# Mutating a minibinder against the enamine deaminase RidA

The target was the bacterial enamine deaminase RidA.

Target sequence: MEIKEITPSEYKVPKRYWRGVVVGDLVLLSGTGGIDPETDTVLPTIEEQAEMVFQRIVRSLKVAGTSPEYVIRRTTYLVDPLKNIRVVGEIEKKYLPYPKASSTVGVTALARPGMLIEVDIMAIKPKTRKSTRGKARRGRRKQ

Starting minibinder sequence: MKLSREEAEALLDASAEMMGEEQFARLIKKVSKVKDPARKRKKLYYVFGGAANEHVGKGGTQEEFDEMMALVRENLDLLFEIAFS

Co-folded model of the target and the binder:
């Protein structure tokens, strides 16, 4: 089974870890924090951080060959969760409005000063007609 | 609160101290190369946010963060002029 890295080309911040990986049809994104990738700065507000997080997730899903409707698991790590969960949920719906297995976990702190949100994503790639086309018209199929 | 030019210069100097002079100068130089004025203004705002976050990471309070960022938002045009003129 082949493991492939996901790295959006417009992200210029050096990475010592993979932005995400594809294994077969499974897509796993590394945690996405509320950081502007161009300046490598934590954004000033929970609203700005959450917007950036979900924009970056959608972009990474596209690079991986999938899209928001194929997200199957979303885990959100949130500082001050009772204060911030409602606005984060509202922003998430703009980008990931589809049903998915989900959890939100409160944490004392994240890896950078001022970072309030980090989100992990698991998705699947949509099946393509080409994955079944080889023998599909002749009545035999392998899956 | 609107700041005088002298007060805005002090805020910029304080921000550089919060983040570290070398890192702040590097980010300002990077932002100076952004061609679209709206994006350049937004990126400058983010650099100040980074400085304020570093202040909190070193023991500053959330109240101090909020006060600084309110000043930055209200005076961003003047800070932009000082940083890039």
């Amino acid at each position: 089974m082949e493991i492939k890295e996901i790295t959006p080309s417009e992200y210029k911040v050096p990475k010592r870890y993979w932005r995400g990986v594809v294994v077969g049809d499974l897509v796993l994104l590394s945690g996405t924090g509320g950081i502007d990738p161009e300046t490598d700065t934590v954004l000033p507000t929970i609203e700005e951080q959450a917007e950036m997080v979900f924009q970056r997730i959608v972009r990474s899903l596209k690079v991986a060959g999938t899209s928001p409707e194929y997200v199957i698991r979303r885990t959100t790590y949130l500082v001050d969760p009772l204060k911030n969960i409602r606005v984060v949920g509202e922003i998430e719906k703009k980008y990931l409005p589809y049903p998915k297995a989900s959890s939100t976990v409160g944490v004392t702190a994240l890896a950078r000063p001022g970072m309030l949100i980090e989100v992990d994503i698991m998705a699947i790639k949509p099946k393509t007609r080409k994955s079944t086309r080889g023998k599909a018209r002749r009545g035999r199929r392998k899956q | 609160m609107k700041l005088s030019r002298e007060e805005a210069e002090a805020l910029l100097d304080a921000s550089a101290e919060m983040m570290g002079e070398e890192q702040f100068a590097r980010l300002i130089k990077k932002v100076s190369k952004v061609k679209d004025p709206a994006r350049k203004r937004k990126k400058l705002y983010y650099v100040f946010g980074g400085a304020a976050n570093e202040h909190v990471g070193k023991g500053g309070t959330q109240e101090e963060f909020d006060e600084m960022m309110a000043l930055v938002r209200e005076n961003l045009d003047l800070l932009f002029e000082i940083a890039f003129s």

However plausible they look, the structures and binding effects described here were computed, not measured.

## L27K/N53Q

Had L27K/N53Q been adopted, the target would have been held far more weakly, by prediction. In the starting binder, L27 on helix 2 rested against target T39, while N53 on helix 3 hydrogen-bonded to the backbone of target V42 and nestled against V42, P113 and G114. The variant could not be placed reliably on the target, so neither mutation could be singled out. The starting design remained the running best.

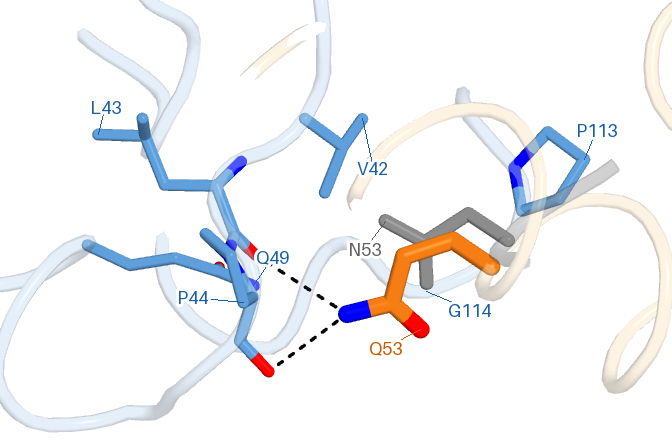
N53Q, with the old side chain in gray, the new one in orange, and target residues including V42, P113 and G114 in blue. Throughout, dashed lines are the polar contacts of just the one model drawn; the discussion ignores those that don't recur across predictions.

## M19Q/R39Y

With M19Q/R39Y, binding was expected to be much poorer. On binder helix 3, R39 had formed a salt bridge with target E38; tyrosine still reached E38, packing and hydrogen-bonding there, but offered no countercharge. On helix 1, glutamine lost M19's faint contact with target T41. The missing charge pair seemed the likelier cost, though the mutations were never separated.

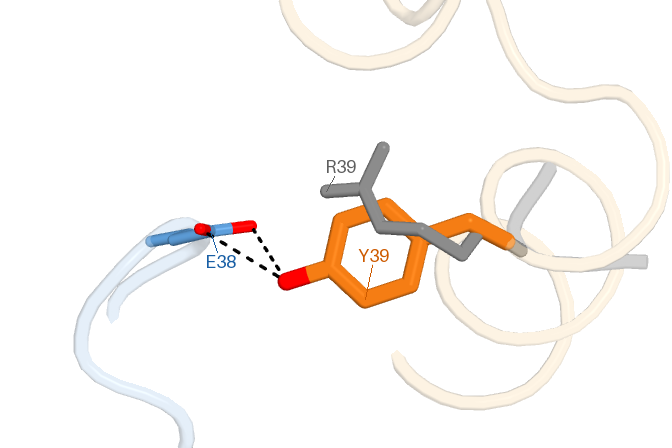
R39Y beside target E38.

## S15A/Q23R

As for S15A/Q23R, this variant was predicted to bind more tightly and became the running best. Position 15 on helix 1 made no lasting target contact before or after. Q23 on helix 2 had made none either, but arginine reached the backbone of target D40 with a hydrogen bond, despite lying near the target's positive R112. That bond plausibly outweighed any repulsion. Both mutations were carried forward.

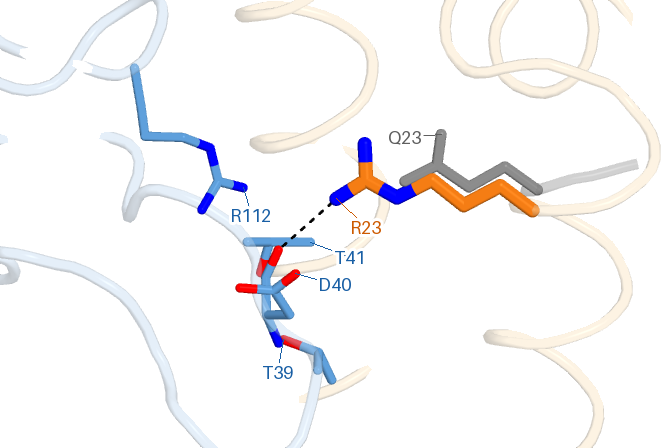
Q23R with target T39, D40, T41 and R112.

## R23Q/G57E

The R23Q/G57E variant's modelled engagement with the target faded. Restoring glutamine removed the bond to target D40, and binder N53 stopped packing against target V42. In exchange, E57 on helix 3 leaned on target P113, which glycine had only grazed, and binder K43 met target T39. The result suggested that R23 was useful, although adding a glutamate near a largely acidic site could also have hurt.

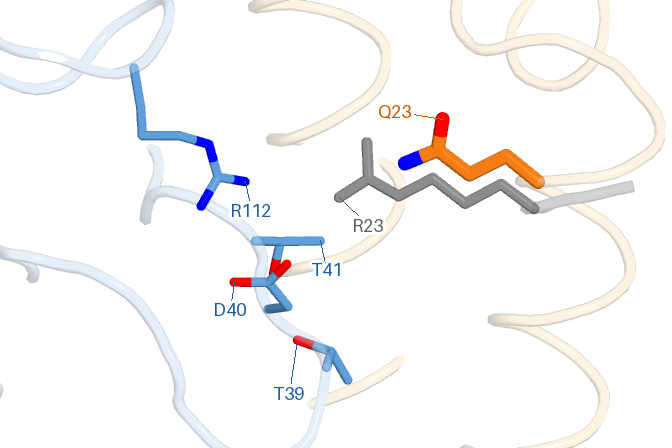
R23Q with target T39, D40, T41 and R112.

## L27F

Adopting L27F would have greatly weakened the predicted hold on the target. Leucine had sat against target T39, whereas phenylalanine yielded no dependable bound arrangement. A rigid aromatic ring may have been too bulky for this spot, but there were no new contacts to confirm it.

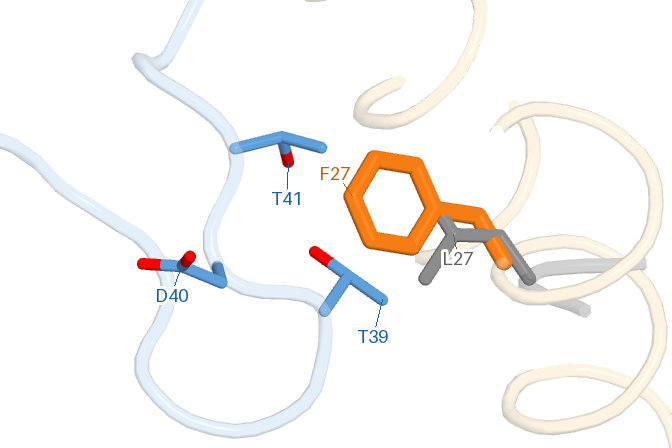
L27F near target T39, D40 and T41.

## L27V/Y45F

Once L27V/Y45F was made, computed binding was much poorer. Valine still met target T39. On helix 3, Y45 had lain across target P44 and E48, but phenylalanine, lacking the hydroxyl that suits a carboxylate, kept only P44. Binder K30 also lost its hydrogen bond to the target's E38 backbone, and binder N53 and M69 lost their packing against target V42 and P44, respectively. Together, these small trims appeared to unsettle much of the interface.

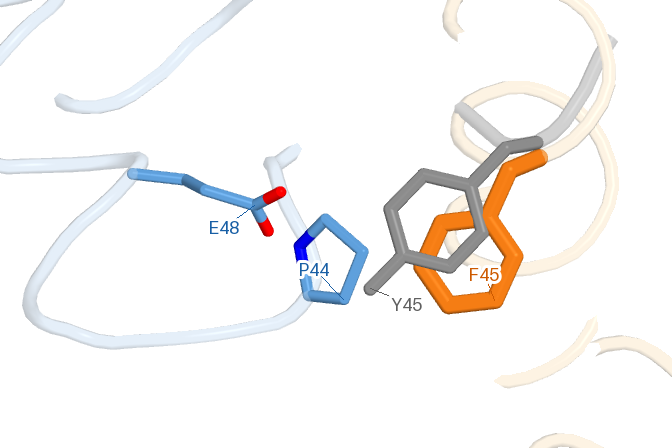
Y45F beside target P44 and E48.

## R23L/L27M

In the case of R23L/L27M, the binder was predicted to grip far more loosely. Leucine's side chain could not replace R23's hydrogen bond to target D40. Methionine kept contact with target T39, joined by binder K43, but the bond from binder K30 to target E38 and the packing of binder N53 against target V42 disappeared. Losing helix 2's links to the target backbone was a reasonable explanation.

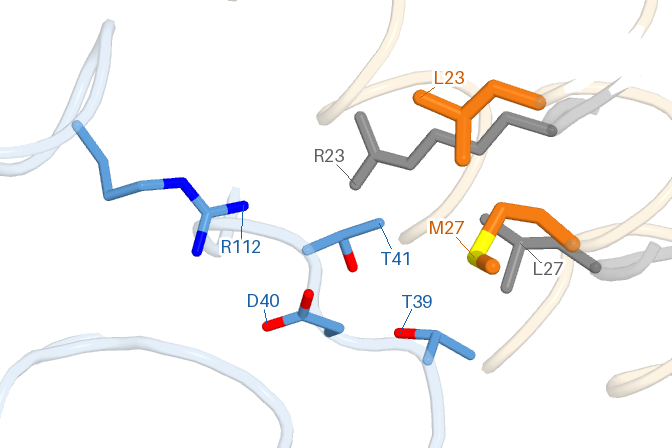
R23L/L27M with target T39, D40, T41 and R112.

## Y46F/F65W

The Y46F/F65W variant's predicted engagement fell sharply. On helix 3, F46 kept tyrosine's contacts with target D36 and L43, adding P44 and a backbone hydrogen bond to T41. On helix 4, W65 still covered target P44, but binder M69 no longer did. The contacts hardly explained so large a drop; either the missing hydroxyl or crowding by tryptophan could have contributed.

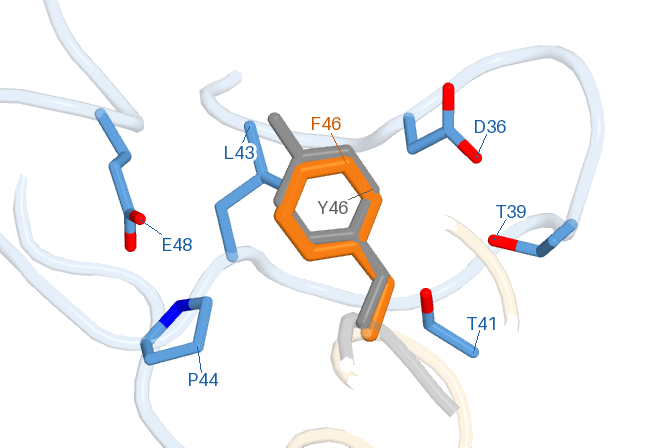
Y46F among target residues including D36, T41, L43 and P44.

## L27P

Had L27P been kept, the target would have been held more weakly, according to the prediction. Proline still touched target T39, as binder K43 and V47 now did, but binder R23 and K30 lost their hydrogen bonds to the target backbone at D40 and E38. Proline lacks the amide hydrogen a helix relies on, so it probably distorted helix 2 between them.

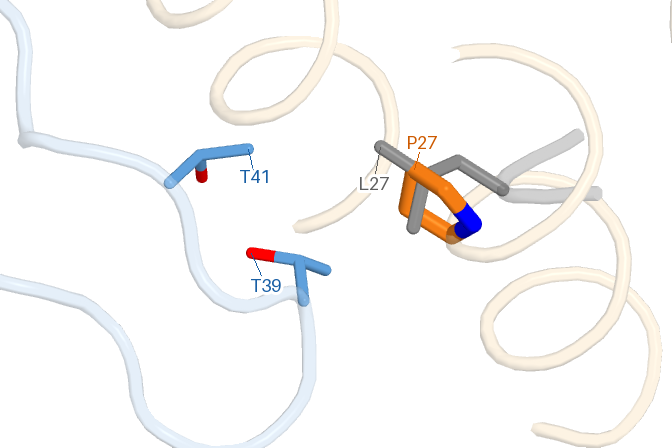
L27P near target T39 and T41.

## N53Y

With N53Y, binding was expected to be far poorer. Tyrosine spread over target V42, P44, P113 and G114, and hydrogen-bonded to the backbone of P44 instead of V42. The broader contact apparently did not compensate for losing a short amide fitted to the V42 backbone.

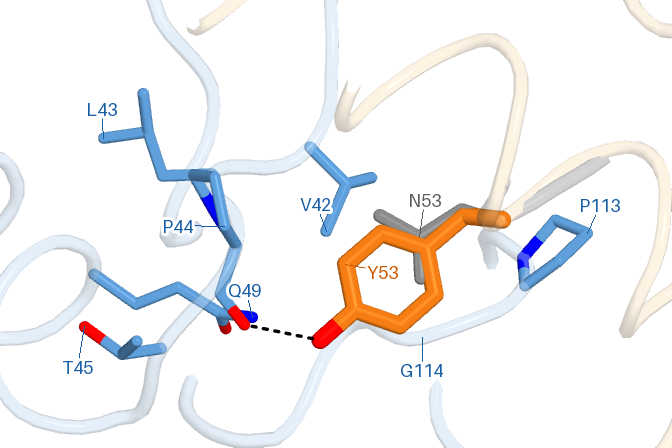
N53Y among target residues including V42, P44, P113 and G114.

## K43A

As for K43A, the modelled binder held on much more loosely. From helix 3, lysine had lain against target D36 and E38 and formed salt bridges with them. Alanine merely brushed target T39, and binder N53 lost its packing against target V42. Leaving those carboxylates without the lysine's charge was the likely cost.

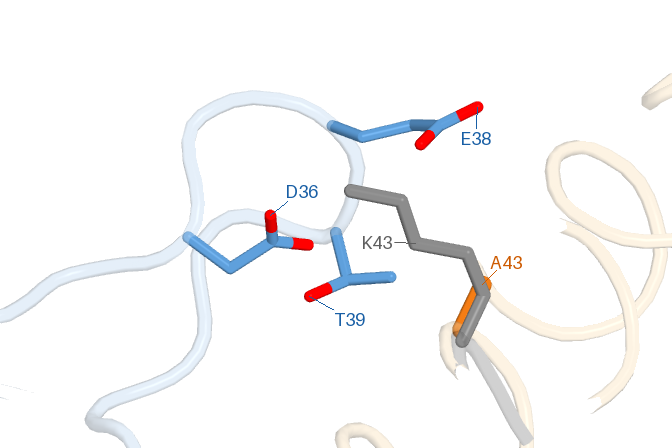
K43A with target D36, E38 and T39.

## M69L

The M69L variant's engagement with the target was predicted to decline. Methionine and leucine both reached from helix 4 to target P44, so the contacts gave no clear cause. The flexible, unbranched methionine may simply have fitted the proline ring better.

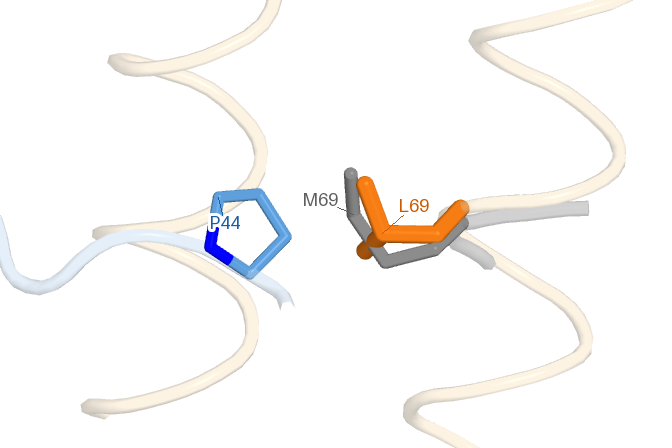
M69L beside target P44.

## Y45H/F65L

Taking up Y45H/F65L would have weakened the computed hold on the target. Histidine stayed against target P44 and hydrogen-bonded to E48, where tyrosine had packed. Leucine, however, scarcely reached P44, which F65 had covered, and binder N53 slipped off target P113. Thinner packing around these prolines offered an explanation, although neither mutation was tested alone.

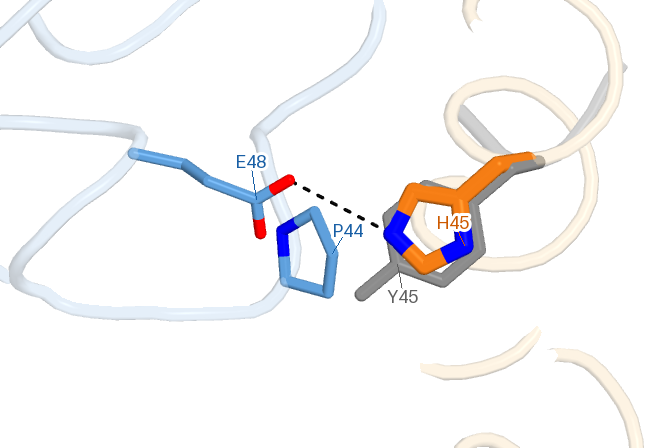
Y45H beside target P44 and E48.

## N53L

When N53L was made, predicted binding was much poorer, and no trustworthy placement on the target emerged. Leucine resembles asparagine in shape, but its side chain cannot hydrogen-bond to the backbone of target V42. This suggested that the position needed polarity as well as fit.

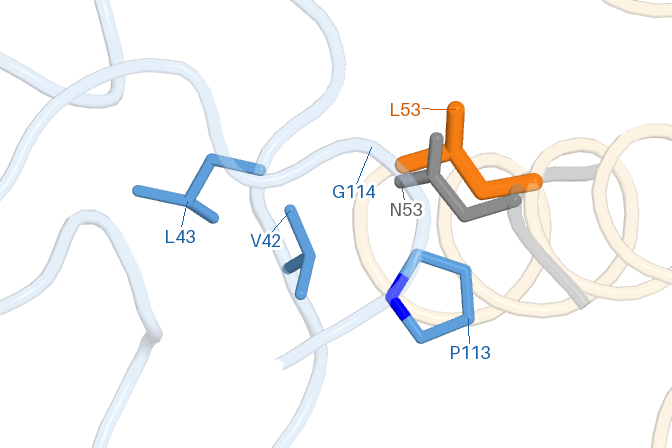
N53L with target V42, L43, P113 and G114.

## Y46K

In the case of Y46K, the binder was expected to attach far more loosely. Tyrosine had rested against target D36 and L43, while the lysine variant found no convincing bound position. A positive charge might have seemed suited to D36, but it presumably could not replace the ring's broad packing surface.

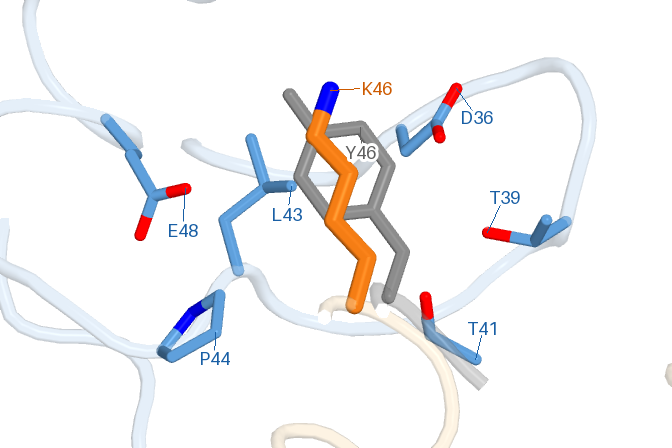
Y46K among target residues including D36, T41 and L43.

## N53I

The N53I variant's computed engagement dropped steeply. Isoleucine still packed against target V42 and P113, but lost G114 and the hydrogen bond to the V42 backbone. As with leucine, a hydrophobic side chain seemed a poor partner for a polar backbone group.

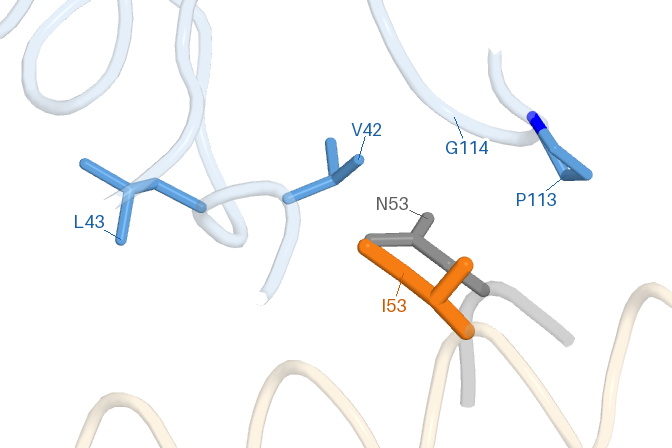
N53I with target V42, L43, P113 and G114.

## K43L/N53I

Had K43L/N53I been adopted, the predicted hold would have been far weaker. The pair removed the charge facing target D36 and E38 and the amide bonded to target V42, and no reliable complex formed in the model. Since N53I had been very costly alone, the share due to K43L remained unknown.

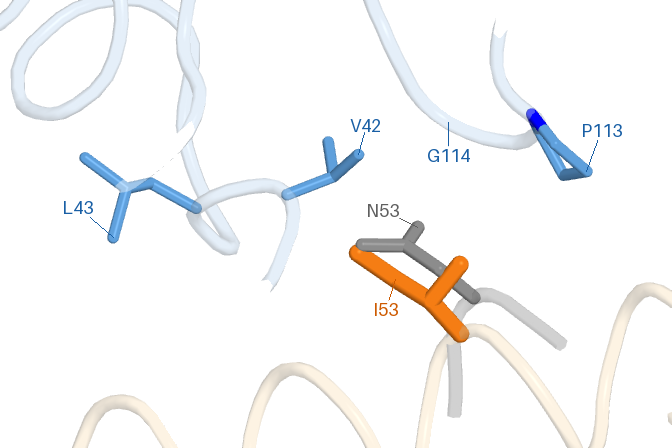
The N53I mutation of K43L/N53I, with target V42, L43, P113 and G114.

## F48M

With F48M, binding was predicted to be better, and the mutation joined S15A/Q23R in the running best. Neither side chain at this helix 3 position touched the target consistently, but the neighbouring binder residue V47 now settled against target T39. The benefit was probably indirect, with the more pliable methionine letting the helix seat itself differently.

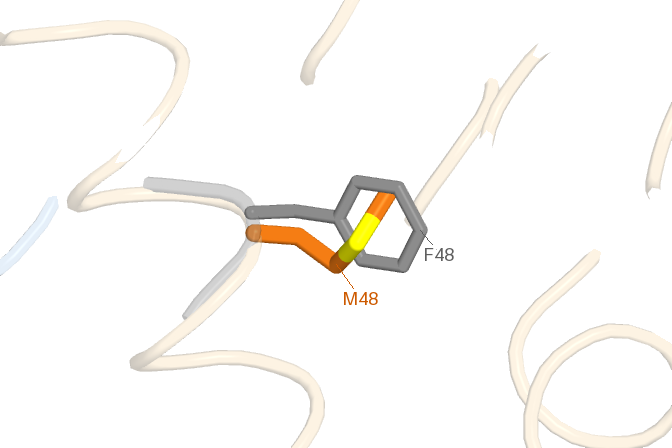
F48M, with no target residue close enough to be drawn.

## K43S

As for K43S, this variant was predicted to bind more loosely than the running best, which now carried F48M. Serine only skimmed target E38 and T39, giving up lysine's packing and salt bridges with D36 and E38. Binder Y46 gained contact with target P44, but that apparently could not make up for the lost charge pairing.

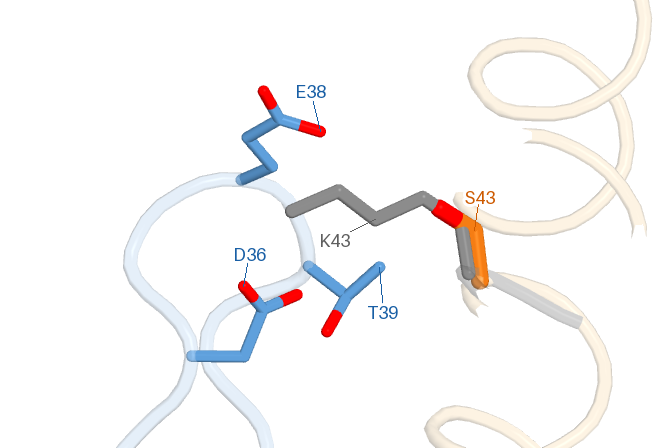
K43S with target D36, E38 and T39.

## The best design and what the target wanted

The best design overall was S15A/Q23R/F48M, with far better predicted binding than the start and a confidently modelled interface.

Final sequence: MKLSREEAEALLDAAAEMMGEERFARLIKKVSKVKDPARKRKKLYYVMGGAANEHVGKGGTQEEFDEMMALVRENLDLLFEIAFS

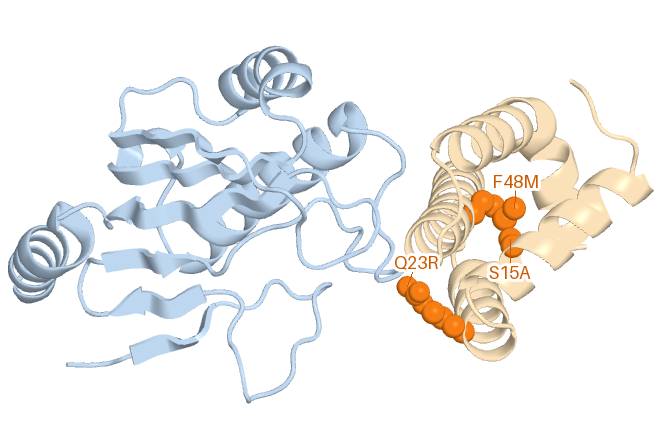
The whole final complex, with the target in pale blue, the binder in pale orange and the side chains changed by S15A/Q23R/F48M as orange spheres.

The predictions favored a binder that matched the changing chemistry of the target loop from D36 to P44. Its acidic end called for long, positive side chains. Binder K43 paired with target D36 and E38, and binder R39 with E38, while binder R23 and K30 hydrogen-bonded to the loop's backbone. The evidence was most direct for K43, where both alanine and serine were unfavorable on their own. Against target T39, leucine was preferred at binder position 27; phenylalanine and proline each hurt, as did every paired mutation that replaced it.

Further along, the predictions favored a small polar amide at binder position 53, bonded to the target's V42 backbone beside P113. Aliphatic or aromatic replacements there were the clearest thing to avoid. Target L43 and P44 were best covered by binder Y45, Y46, F65 and M69, with the tyrosines also meeting target E48 and D36. Even conservative swaps in this group fared worse, though most came in pairs.

Behind the contact surface, flexible methionine was preferred to phenylalanine at binder position 48. Overall, the predictions favored keeping the established contact residues and adjusting the positions around them, since extra contact did not pay when a salt bridge or a hydrogen bond to the target backbone was given up for it.